# Substitutions in an antibody Fv modelled against an AbiEii/AbiGii toxin family protein

A tryptophan on one of the target's helices was the most distinctive residue of the site, offering a broad aromatic surface among prolines and charged side chains. The target was a nucleotidyl transferase AbiEii/AbiGii toxin family protein from Gammaproteobacteria, or possibly one domain of it.

Target sequence: MEAVEDDYGFAAVQVVSLPDLYGGKICAALDRQHPRDLFDVKLLLDQGGLDRSVFEGFLVYLLGHPRPLNEVINPRLKPLDDVYRQEFVGMARADIPLQQLEDVRHELLTRLGQLMTDEDIRFLMAFKQGAPDWTLFPLSGADQLPAVRWKLANIQKMGADKHRQSLTLLEQALGSLRR

Starting Fv: VH: QVQLQESGPGLVKPSETLSLTCTVSGGFSYYGYAAVGWIRQPPGKGLEWIGSINYYENTDYNPSLKSRVTISVDTSKNQFSLKMNSMTAADTAVYYCARGGDFDLFLFFAAAFGAFDYWGQGTLVTVSS VL: QSALTQPPSVSGAPGQRVAISCTGSSANIAEYFFGHWYQQLPRTAPKLLIYGNNKRPSGVPDRFSGSQSGTSASLVITGLQPEDEADYFCQSLLINEMAAVFGTGTKVTVL

Modelled complex:
């Protein structure tokens, strides 16, 4: 399918390239941790292509992600050996050792931590508090995306105890990422 | 090719619990976060959304049905279940499962957010005394 | 929970234009109204026809088009064909209620 103009002005500028936008691939690699996603991210990292622009795209996909933010940026590392054997071996990528794909997860998290600024952290914490300051967000129009609006509405409905715990988890995850 | 198939009993007695299963087969998009929705249609009438679930087991329910509906998933079998308590004659309908928009990336297809792109054939459930 | 209101029926001769309205009352729907449209041929499951107000899935002819303004969406069929005789449903989201909602449905009759 060719690139399609979006009916949102922001989305037309940012989203036209999104079928292949690495921001979404980075989220998938951290979340489901499939060898195919990890291989794609490895190629990006090897080319030096994870820069601030790609990182800002990642932030948009992070905000709209169905998982809690802390779980995406501080993922529990999954065993990859069965999925590697069953769904990756025998593809054109079969000569990539499993250990290299496992290492991608650590390299990716390190690089994301290097790219994340204090302003990004302040924004993410305010977003999780349910009161984002969109003037701190690097891309315009993210506040209009349905997935982002849905996520914010869900956060605003959290019970007080769960919400407080989720803020602590996010703060800890951001601290771990920046180390 | 993505396919969805509903299964379960076609006849339920009043006050009993409906239990349906939706089996999803075919390829996956590794970039999407597919949600399955349950939708029903009484004979000759319109569509009513019952609820949705994603692969992370987050559920959303129609407020008018929420007190008697449970949706669950067994990701090892790609099976999604609907349970609806306290069935009445008004619950007689064709019950569909449908997949939420699962394009390459959910934010690129933010316009597809909440759409149902593939539907099962539906199963008629009759509530009869 | 609010329903999306559609006319019960519309009709047209082959080659004509028909339009179907879909109207909600929620301010939150108006802000993020994503008019999705489904075609349901007789005795079949619904099929996604339009998503995101105006986008067509692969295989849907360009004589189907959609638009949105405020709390309303519209589906337009130009060059009406006999095979377009079906029920049409809009669908949107009530974002603050975390709920999907379908329209009341419109039967299109081809004369």
């Amino acid at each position: 399918m060719e690139a399609v103009e979006d009916d949102y002005g922001f989305a037309a500028v940012q989203v036209v390239s999104l079928p292949d936008l690495y921001g979404g691939k980075i989220c998938a690699a951290l979340d489901r941790q499939h060898p195919r996603d990890l291989f794609d991210v490895k190629l990006l990292l090897d080319q030096g292509g994870l820069d601030r622009s790609v990182f800002e795209g990642f932030l948009v996909y992070l905000l709209g992600h169905p998982r809690p933010l802390n779980e995406v940026i501080n993922p529990r590392l999954k065993p990859l050996d069965d999925v590697y054997r069953q769904e990756f071996v025998g593809m054109a990528r079969a000569d990539i050792p499993l250990q290299q794909l496992e290492d991608v997860r650590h390299e990716l998290l390190t690089r994301l931590g290097q790219l994340m600024t204090d302003e990004d952290i302040r924004f993410l914490m305010a977003f999780k508090q349910g009161a984002p300051d969109w003037t701190l967000f690097p891309l315009s129009g993210a506040d209009q995306l349905p997935a982002v609006r849905w996520k914010l509405a869900n956060i605003q409905k959290m019970g007080a105890d769960k919400h407080r715990q989720s803020l602590t988890l996010l703060e800890q995850a951001l601290g771990s990422l920046r180390r | 090719q993505v396919q969805l198939q509903e299964s379960g009993p076609g006849l339920v007695k009043p006050s009993e619990t409906l239990s349906l299963t939706c089996t999803v087969s075919g390829g996956f998009s590794y970039y999407g976060y597919a949600a399955v929705g349950w939708i029903r249609q009484p004979p000759g009438k319109g569509l009513e959304w019952i609820g949705s679930i994603n692969y992370y087991e987050n559920t959303d329910y129609n407020p008018s049905l929420k007190s008697r509906v449970t949706i669950s998933v067994d990701t090892s079998k790609n099976q999604f279940s609907l349970k609806m308590n306290s069935m009445t004659a008004a619950d007689t309908a064709v019950y569909y499962c449908a997949r939420g928009g699962d394009f390459d990336l959910f934010l690129f297809f933010a316009a597809a957010f909440g759409a149902f792109d593939y539907w099962g054939q539906g199963t008629l459930v009759t509530v009869s005394s | 929970q609010s329903a999306l209101t559609q006319p019960p029926s519309v009709s047209g001769a082959p080659g004509q234009r028909v339009a179907i309205s879909c109207t909600g009352s929620s301010a939150n729907i108006a802000e993020y109204f994503f008019g999705h449209w489904y075609q349901q041929l007789p005795r079949t499951a619904p099929k996604l026809l339009i998503y995101g107000n105006n986008k067509r899935p692969s295989g849907v002819p360009d004589r189907f088009s959609g638009s949105q303004s405020g709390t309303s969406a519209s589906l337009v069929i130009t060059g009406l064909q006999p095979e377009d005789e079906a029920d049409y449903f809009c669908q949107s989201l009530l974002i603050n209620e975390m709920a999907a909602v379908f329209g009341t449905g419109t039967k299109v009759t081809v004369l």

All structures and outcomes came from computational prediction, and none was measured in an assay. Each design was built on, and compared with, the best one so far, termed the incumbent. Numbering runs sequentially along each chain. Antibody residues are marked VH or VL, and unmarked residues belong to the target.

## Design 1: VH Ile29, VH Tyr106 and VL Leu34

This design had isoleucine in place of VH Ser29, tyrosine in place of VH Phe106 and leucine in place of VL Phe34. The serine had no stable contact, VH Phe106 lay against Tyr61, and VL Phe34 against Tyr8 and Pro146.

Predicted binding was essentially unchanged, and the starting Fv remained the incumbent. In a shifted pose, VH Ile29 stayed clear of the target, VH Tyr106 only grazed Tyr61 and VL Leu34 kept Pro146 alone. The weakened contacts had apparently contributed little.

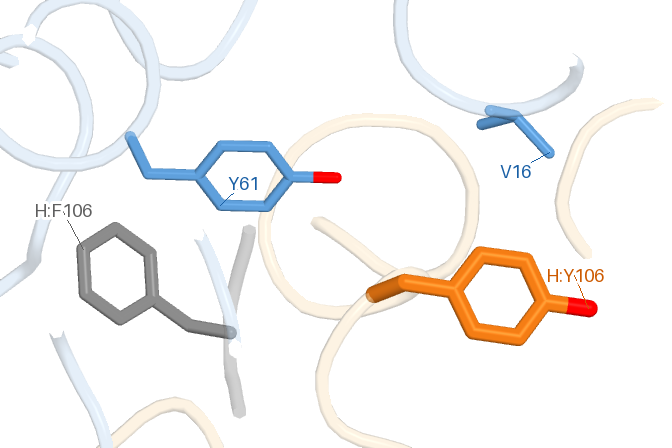
Tyrosine (orange) in place of VH Phe106 (gray) near target Val16 and Tyr61 (blue), with the old binder overlaid on the new pose. Each close-up shows one of several predicted models, with close polar atoms joined by dashes; the text follows the consensus of the predictions, so the two can differ.

## Design 2: VH Phe105 and VL Ser99

Phenylalanine was introduced in place of VH Leu105, a CDR-H3 residue resting on Gly24 and Tyr61, and serine in place of VL Ala99, which brushed Trp150.

The pair was predicted to boost binding and became the incumbent. Both residues kept the same partners, but the pose moved, bringing VH Asp60 onto Trp150 and taking VH Phe106 off Tyr61. A flat ring may suit the surface left open by a helical glycine, although the contacts did not clearly explain the gain.

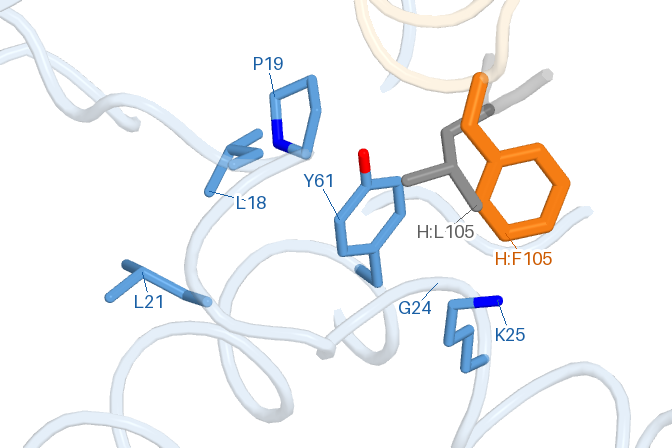
Phenylalanine in place of VH Leu105 near Leu21, Gly24 and Tyr61.

## Design 3: VH Asp54, VL Leu95 and VL Ser96

Aspartate in place of VH Asn54, which skimmed Pro66, accompanied leucine in place of VL Ile95 and serine in place of VL Asn96. In CDR-L3, the isoleucine had packed against Arg149 and Trp150, and the asparagine's backbone had hydrogen-bonded to Lys157.

Predicted binding improved, and all three were carried forward. VL Leu95 additionally reached Ala153, while VH Asp54 remained marginal. VL Ser96 made no lasting contact, and VH Tyr31 left Ala28. A better fit of leucine along the helix was plausible but was not tested alone.

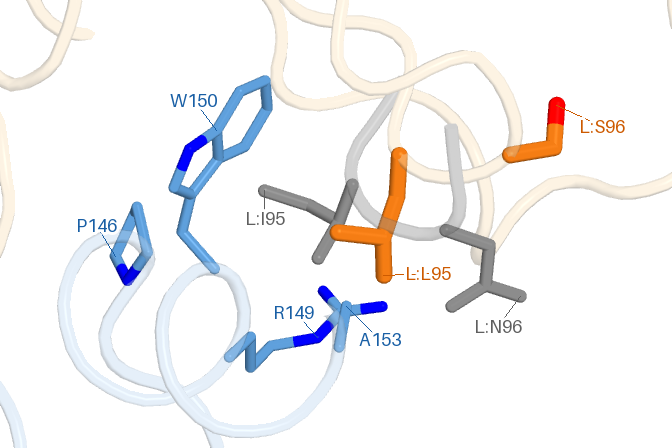
Leucine in place of VL Ile95 and serine in place of VL Asn96 near Arg149, Trp150 and Ala153.

## Design 4: VH Glu54 and VH Leu106

Glutamate was placed at the edge of Pro66 in place of VH Asp54. Leucine went in place of VH Phe106, which by then covered Ala12, Val15 and Val16.

The design was predicted to diminish binding sharply and was discarded. VH Leu106 retained only Val16, VH Glu54 stayed peripheral, and VL Phe34 gained packing on Tyr8 and Pro146. Leucine may have been too small for this nonpolar patch, though a cost from the glutamate could not be excluded.

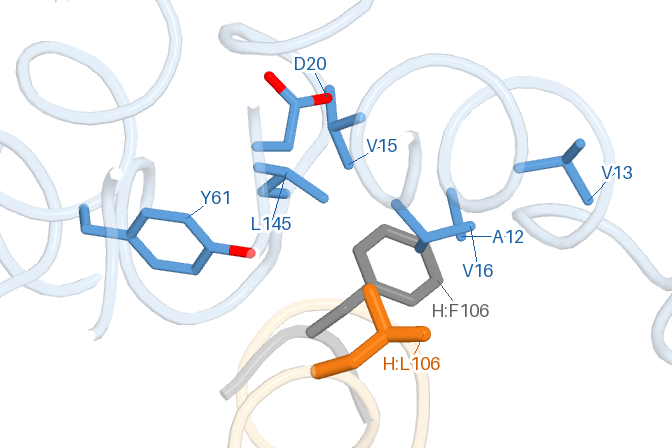
Leucine in place of VH Phe106 near Ala12, Val15 and Val16.

## Design 5: VH Leu109, VH Arg110 and VL Ala98

The substitutions were leucine in place of VH Phe109, arginine in place of VH Ala110 and alanine in place of VL Met98. VH Phe109 had packed on Tyr61, Gly64 and Ala147, with a main-chain hydrogen bond to Ala147. VH Ala110 had lightly touched Leu145 and Pro146, and VL Met98 had spanned Trp150, Ala153, Asn154 and Lys157.

Predicted binding improved, making this the incumbent. VH Arg110 formed a salt bridge with Asp20, hydrogen-bonded to Tyr61 and packed on Leu145. VH Leu109 preserved the earlier contacts, whereas VL Ala98 kept only Trp150. As the pose shifted, VH Asp60 gained a hydrogen bond to Asn154 and VH Phe105 reached Cys27 and His65, while some packing elsewhere was lost. The arginine, long enough to reach an acid that alanine could not, was the likeliest contributor, although it was never isolated.

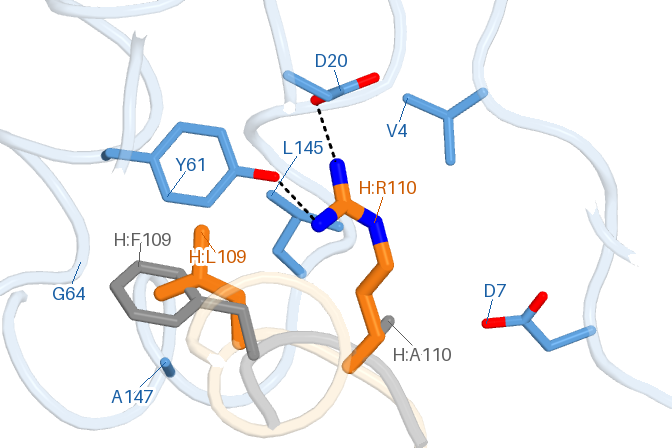
Leucine in place of VH Phe109 and arginine in place of VH Ala110 near Asp20, Tyr61, Leu145 and Ala147.

## Design 6: VH Leu113 and VL Leu34

Leucine was used in place of VH Phe113, which lay across Pro146, Ala147 and Trp150, and in place of VL Phe34, which no longer held a steady contact.

Predicted binding was about the same, and the incumbent stood. In an altered pose, VH Leu113 kept Pro146 and Trp150, VH Phe108 picked up Ala147, and VL Leu34 met Pro146 as VL Phe33 left it. Neighbouring hydrophobic groups seemed to compensate for the smaller side chain.

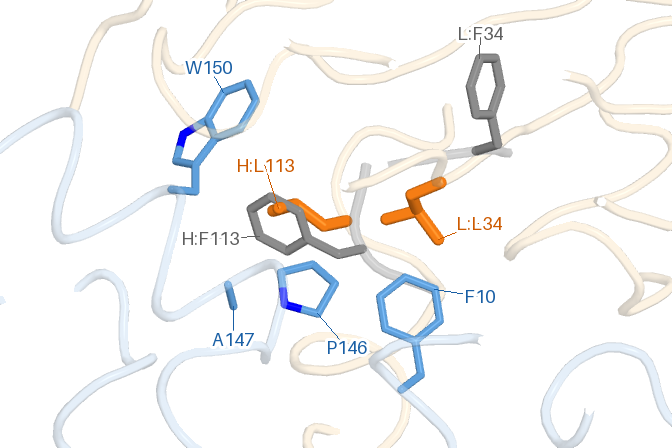
Leucine in place of VH Phe113 and VL Phe34 near Pro146, Ala147 and Trp150.

## Design 7: VH Asn60, VH Leu113 and VL Leu34

The same leucines, in place of VH Phe113 and VL Phe34, were combined with asparagine in place of VH Asp60. The aspartate had packed on Trp150 and hydrogen-bonded to it and to Asn154.

Predicted binding was again unchanged, so none was adopted. The leucines packed as before, and VH Asn60 maintained the aspartate's contacts, suggesting that they did not require a negative charge.

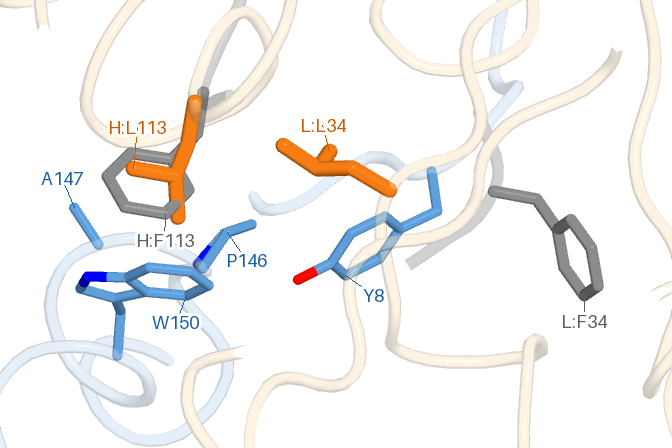
Leucine in place of VH Phe113 and VL Phe34 near Tyr8, Pro146 and Trp150.

## Design 8: VH Gln35, VH Gly57 and VH Tyr108

Glutamine in place of VH Ala35 and glycine in place of VH Glu57 altered positions without stable contacts. Tyrosine in place of VH Phe108 altered a ring resting on Pro66.

The incumbent was retained, with predicted binding little changed. VH Tyr108 packed on Ala147 instead, VH Gln35 grazed Trp150 and VH Gly57 made no contact. One packing partner had apparently been traded for another.

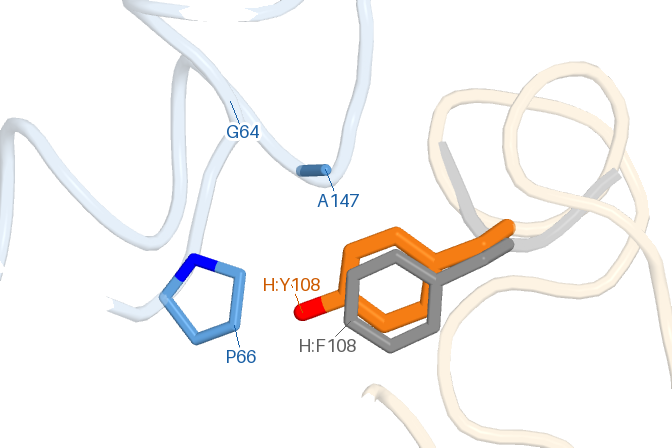
Tyrosine in place of VH Phe108 near Gly64, Pro66 and Ala147.

## Design 9: VH Asn60, VH Tyr108 and VL Gly31

Asparagine in place of VH Asp60, the partner of Trp150 and Asn154, was paired with tyrosine in place of VH Phe108, on Pro66. Glycine was added in place of VL Glu31, which now only brushed Arg149.

Predicted binding stayed level, and the design was set aside. VH Asn60 kept its hydrogen bonds, and VH Tyr108 touched both Pro66 and Ala147. VL Gly31 still grazed Arg149, though VL Ala30 lost its backbone bond there. The glutamate's starting salt bridge to Arg149 had already lapsed, which may explain why it was dispensable.

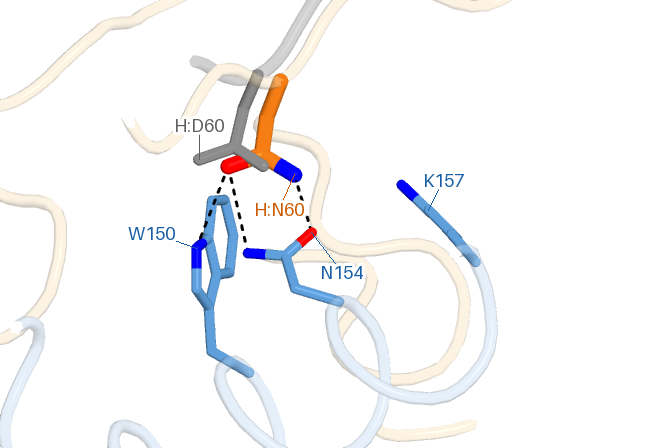
Asparagine in place of VH Asp60 near Trp150, Asn154 and Lys157.

## Design 10: VH Leu105, VH Phe109 and VL Glu30

This design had leucine in place of VH Phe105, which contacted Gly24, Cys27, Tyr61 and His65, and phenylalanine in place of VH Leu109, which contacted Tyr61, Gly64 and Ala147. It also had glutamate in place of VL Ala30, whose backbone bonded to Arg149.

No clear change in binding was predicted, and the incumbent stayed. VH Leu105 lost Cys27 and His65, VH Phe109 matched its predecessor's contacts, and VL Glu30 formed a salt bridge with Arg149. The ion pair may have offset the lost packing, or neither mattered much.

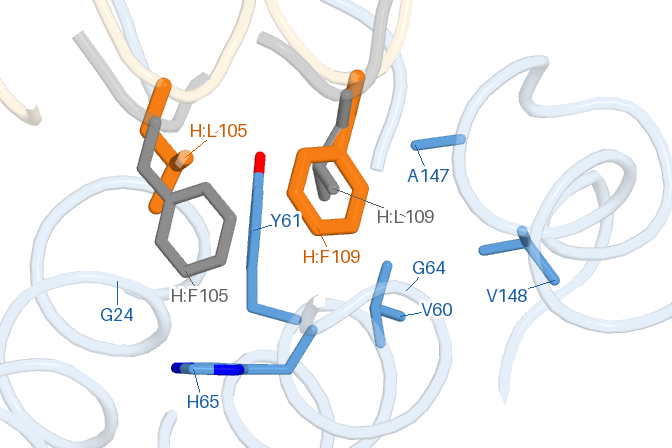
Phenylalanine in place of VH Leu109 and leucine in place of VH Phe105 near Gly24, Tyr61, Gly64 and Ala147.

## Design 11: VH Asp56, VH Asp113 and VL Ala99

Aspartate was introduced in place of both VH Tyr56 and VH Phe113, with alanine in place of VL Ser99. The tyrosine had hydrogen-bonded to Asp31 and packed along Asp31, His65, Pro66 and Arg67. The phenylalanine had covered Pro146, Ala147 and Trp150, and the serine had skimmed Trp150.

Predicted binding was greatly reduced, and the design was dropped. No reliable pose emerged, so new contacts could not be assigned. Repulsion from Asp31, or the cost of putting a carboxylate against a nonpolar surface, could have compounded the loss of the rings.

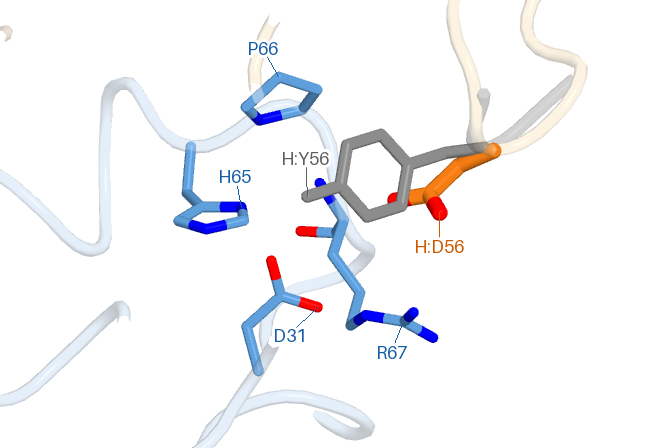
Aspartate in place of VH Tyr56 near Asp31, His65, Pro66 and Arg67, with the variant overlaid on the earlier pose.

## Design 12: VL Ser54, VL Gly96 and VL Glu100

The design carried serine in place of VL Asn54, glycine in place of VL Ser96 and glutamate in place of VL Ala100. The asparagine had lightly touched Asp7 and Tyr8, the serine Ala153, and the alanine Trp150.

These left predicted binding essentially unchanged and were not kept. VL Ser54 lost contact, VL Gly96 still brushed Ala153, and VL Glu100 packed on Trp150. Such rim positions appeared permissive.

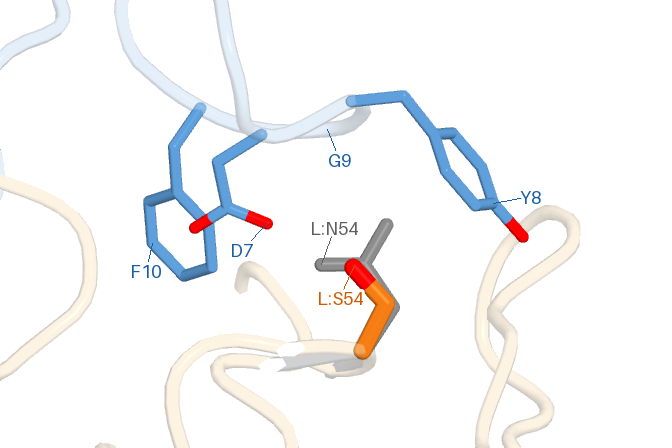
Serine in place of VL Asn54 near Asp7 and Tyr8.

## Design 13: VH Tyr60, VH Glu113 and VL Tyr33

Tyrosine in place of VH Asp60 changed the hydrogen-bond partner of Trp150 and Asn154. It came with glutamate in place of VH Phe113, on Pro146, Ala147 and Trp150, and tyrosine in place of VL Phe33, on Pro146.

The combination was predicted to diminish binding severely and was rejected. VH Glu113 made no stable contact, VH Tyr60 packed on Trp150 and Asn154 without hydrogen bonds, and VL Tyr33 kept Pro146. The pose shifted, and VH contacts with Asp20, Arg32 and Pro66 were lost. An acid probably suited the nonpolar patch poorly, but the missing hydrogen bonds could also have mattered.

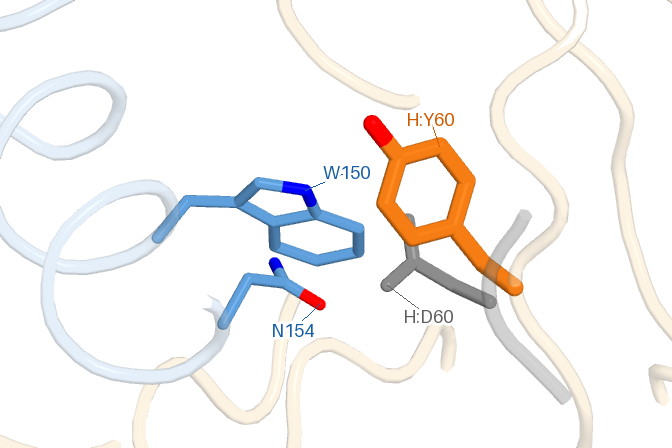
Tyrosine in place of VH Asp60 near Trp150 and Asn154.

## Design 14: VH Val31, VH Tyr108 and VL Thr96

Valine stood in place of VH Tyr31, which grazed Ala28 and Arg32, and tyrosine in place of VH Phe108, which lay on Pro66. Threonine stood in place of VL Ser96, at the edge of Ala153.

With predicted binding about equal, the incumbent held. VH Tyr108 stayed on Pro66 and VL Thr96 skimmed Arg149 and Ala153. VH Val31 made no contact and VH Tyr30 lost its backbone bond to Arg32, suggesting that this edge contributed little.

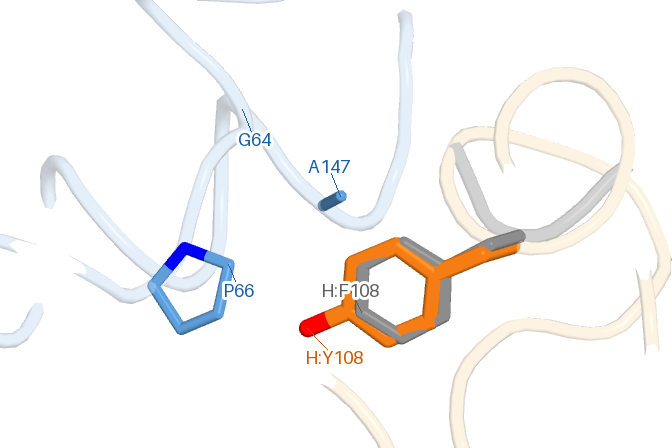
Tyrosine in place of VH Phe108 near Gly64, Pro66 and Ala147.

## Design 15: VH Val29 and VH Asn60

Valine in place of VH Ser29, which lacked steady contacts, joined asparagine in place of VH Asp60, beside Trp150 and Asn154.

Predicted binding was unchanged, and neither was retained. The valine stayed off the target, and the bond from VH Tyr30 to Arg32 was lost. The amide again reproduced the aspartate's hydrogen bonds, consistent with shape and polarity mattering more than charge.

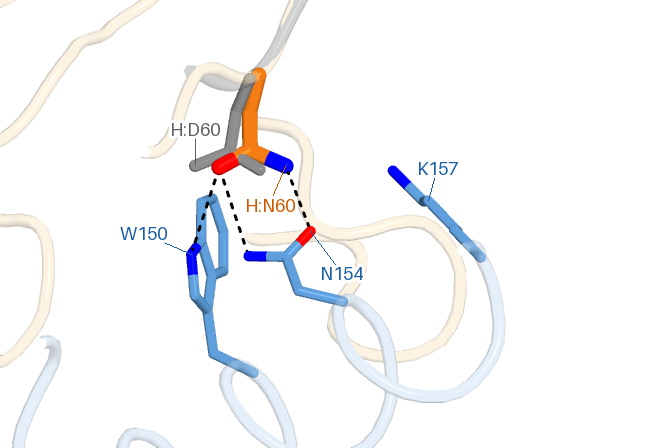
Asparagine in place of VH Asp60 near Trp150, Asn154 and Lys157.

## Design 16: VH Leu105, VH Tyr106 and VL Ala99

Leucine in place of VH Phe105 and alanine in place of VL Ser99 reversed design 2, alongside tyrosine in place of VH Phe106. VH Phe105 had covered Gly24, Cys27, Tyr61 and His65, VH Phe106 had rested on Val16 and Asp20, and the serine had brushed Trp150.

The incumbent remained, as predicted binding was similar. VH Leu105 and VL Ala99 kept their predecessors' partners. VH Tyr106 hydrogen-bonded to Gln14 and packed on Asp20 and Tyr61. In this setting, a ring at VH position 105 seemed unnecessary.

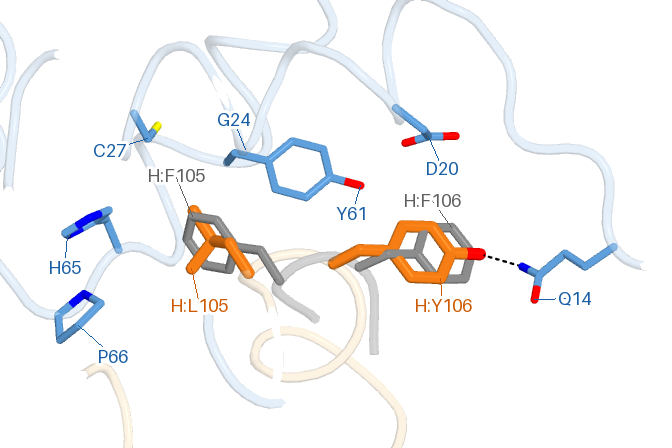
Leucine in place of VH Phe105 and tyrosine in place of VH Phe106 near Gln14, Asp20, Gly24 and Tyr61.

## Design 17: VH Asp32 and VH Tyr108

Aspartate was tested in place of VH Gly32, which made no stable contact, with tyrosine in place of VH Phe108, on Pro66.

Predicted binding showed no clear change, and the incumbent was kept. VH Asp32 found no partner, VH Tyr108 only grazed Gly64, Pro66 and Ala147, and VL Ala30 lost its bond to Arg149. The tyrosine's variable contacts across designs suggested a loosely constrained position.

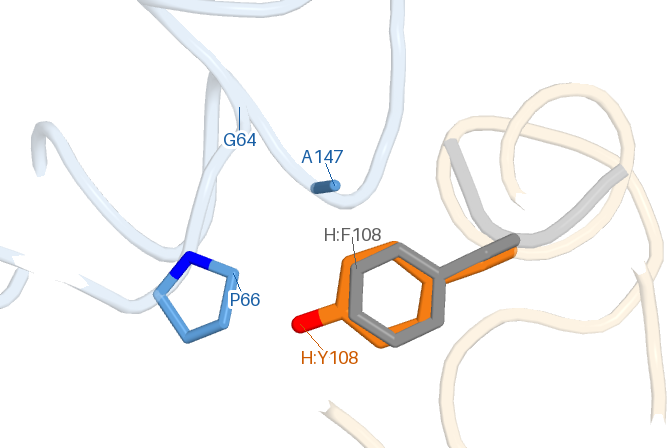
Tyrosine in place of VH Phe108 near Gly64, Pro66 and Ala147.

## The resulting Fv

Design 5 was the best overall, with a confidently modelled interface and predicted binding greatly improved over the start. It carried VH Asp54, Phe105, Leu109 and Arg110, and VL Leu95, Ser96, Ala98 and Ser99.

Final Fv: VH: QVQLQESGPGLVKPSETLSLTCTVSGGFSYYGYAAVGWIRQPPGKGLEWIGSIDYYENTDYNPSLKSRVTISVDTSKNQFSLKMNSMTAADTAVYYCARGGDFDFFLFLRAAFGAFDYWGQGTLVTVSS VL: QSALTQPPSVSGAPGQRVAISCTGSSANIAEYFFGHWYQQLPRTAPKLLIYGNNKRPSGVPDRFSGSQSGTSASLVITGLQPEDEADYFCQSLLLSEASAVFGTGTKVTVL

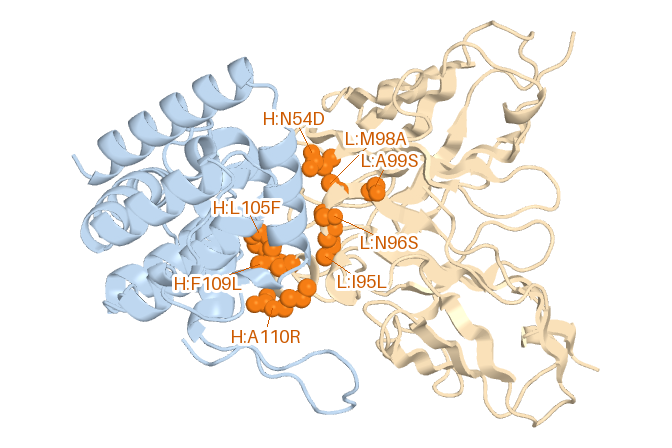
The final complex, with the target pale blue, the Fv pale orange and side chains differing from the start as orange spheres.

## What the predictions favored

Because substitutions came in groups, single-position preferences remained inferences. The predictions favored hydrophobic cover of Pro146, Ala147 and Trp150, with phenylalanine or leucine at VH 113 and nonpolar support from VL 93, 95 and 98. Beside this patch, they favored aspartate or asparagine at VH 60, hydrogen-bonding to Trp150 and Asn154.

Around Tyr61, the favored CDR-H3 had leucine or phenylalanine at VH 105 and 109, the latter position also bonding to the backbone of Ala147. It had an aromatic ring at VH 106 and arginine at VH 110 to pair with Asp20. VH Tyr56 linked Asp31 to the loop from His65 to Arg67.

The predictions argued most consistently against an acid at VH 113. Aspartate at VH 56, tyrosine at VH 60, and leucine at VH 106 with glutamate at VH 54 also appeared only in designs with large predicted losses. Changes at the rim, including a new salt bridge to Arg149, brought no clear predicted benefit.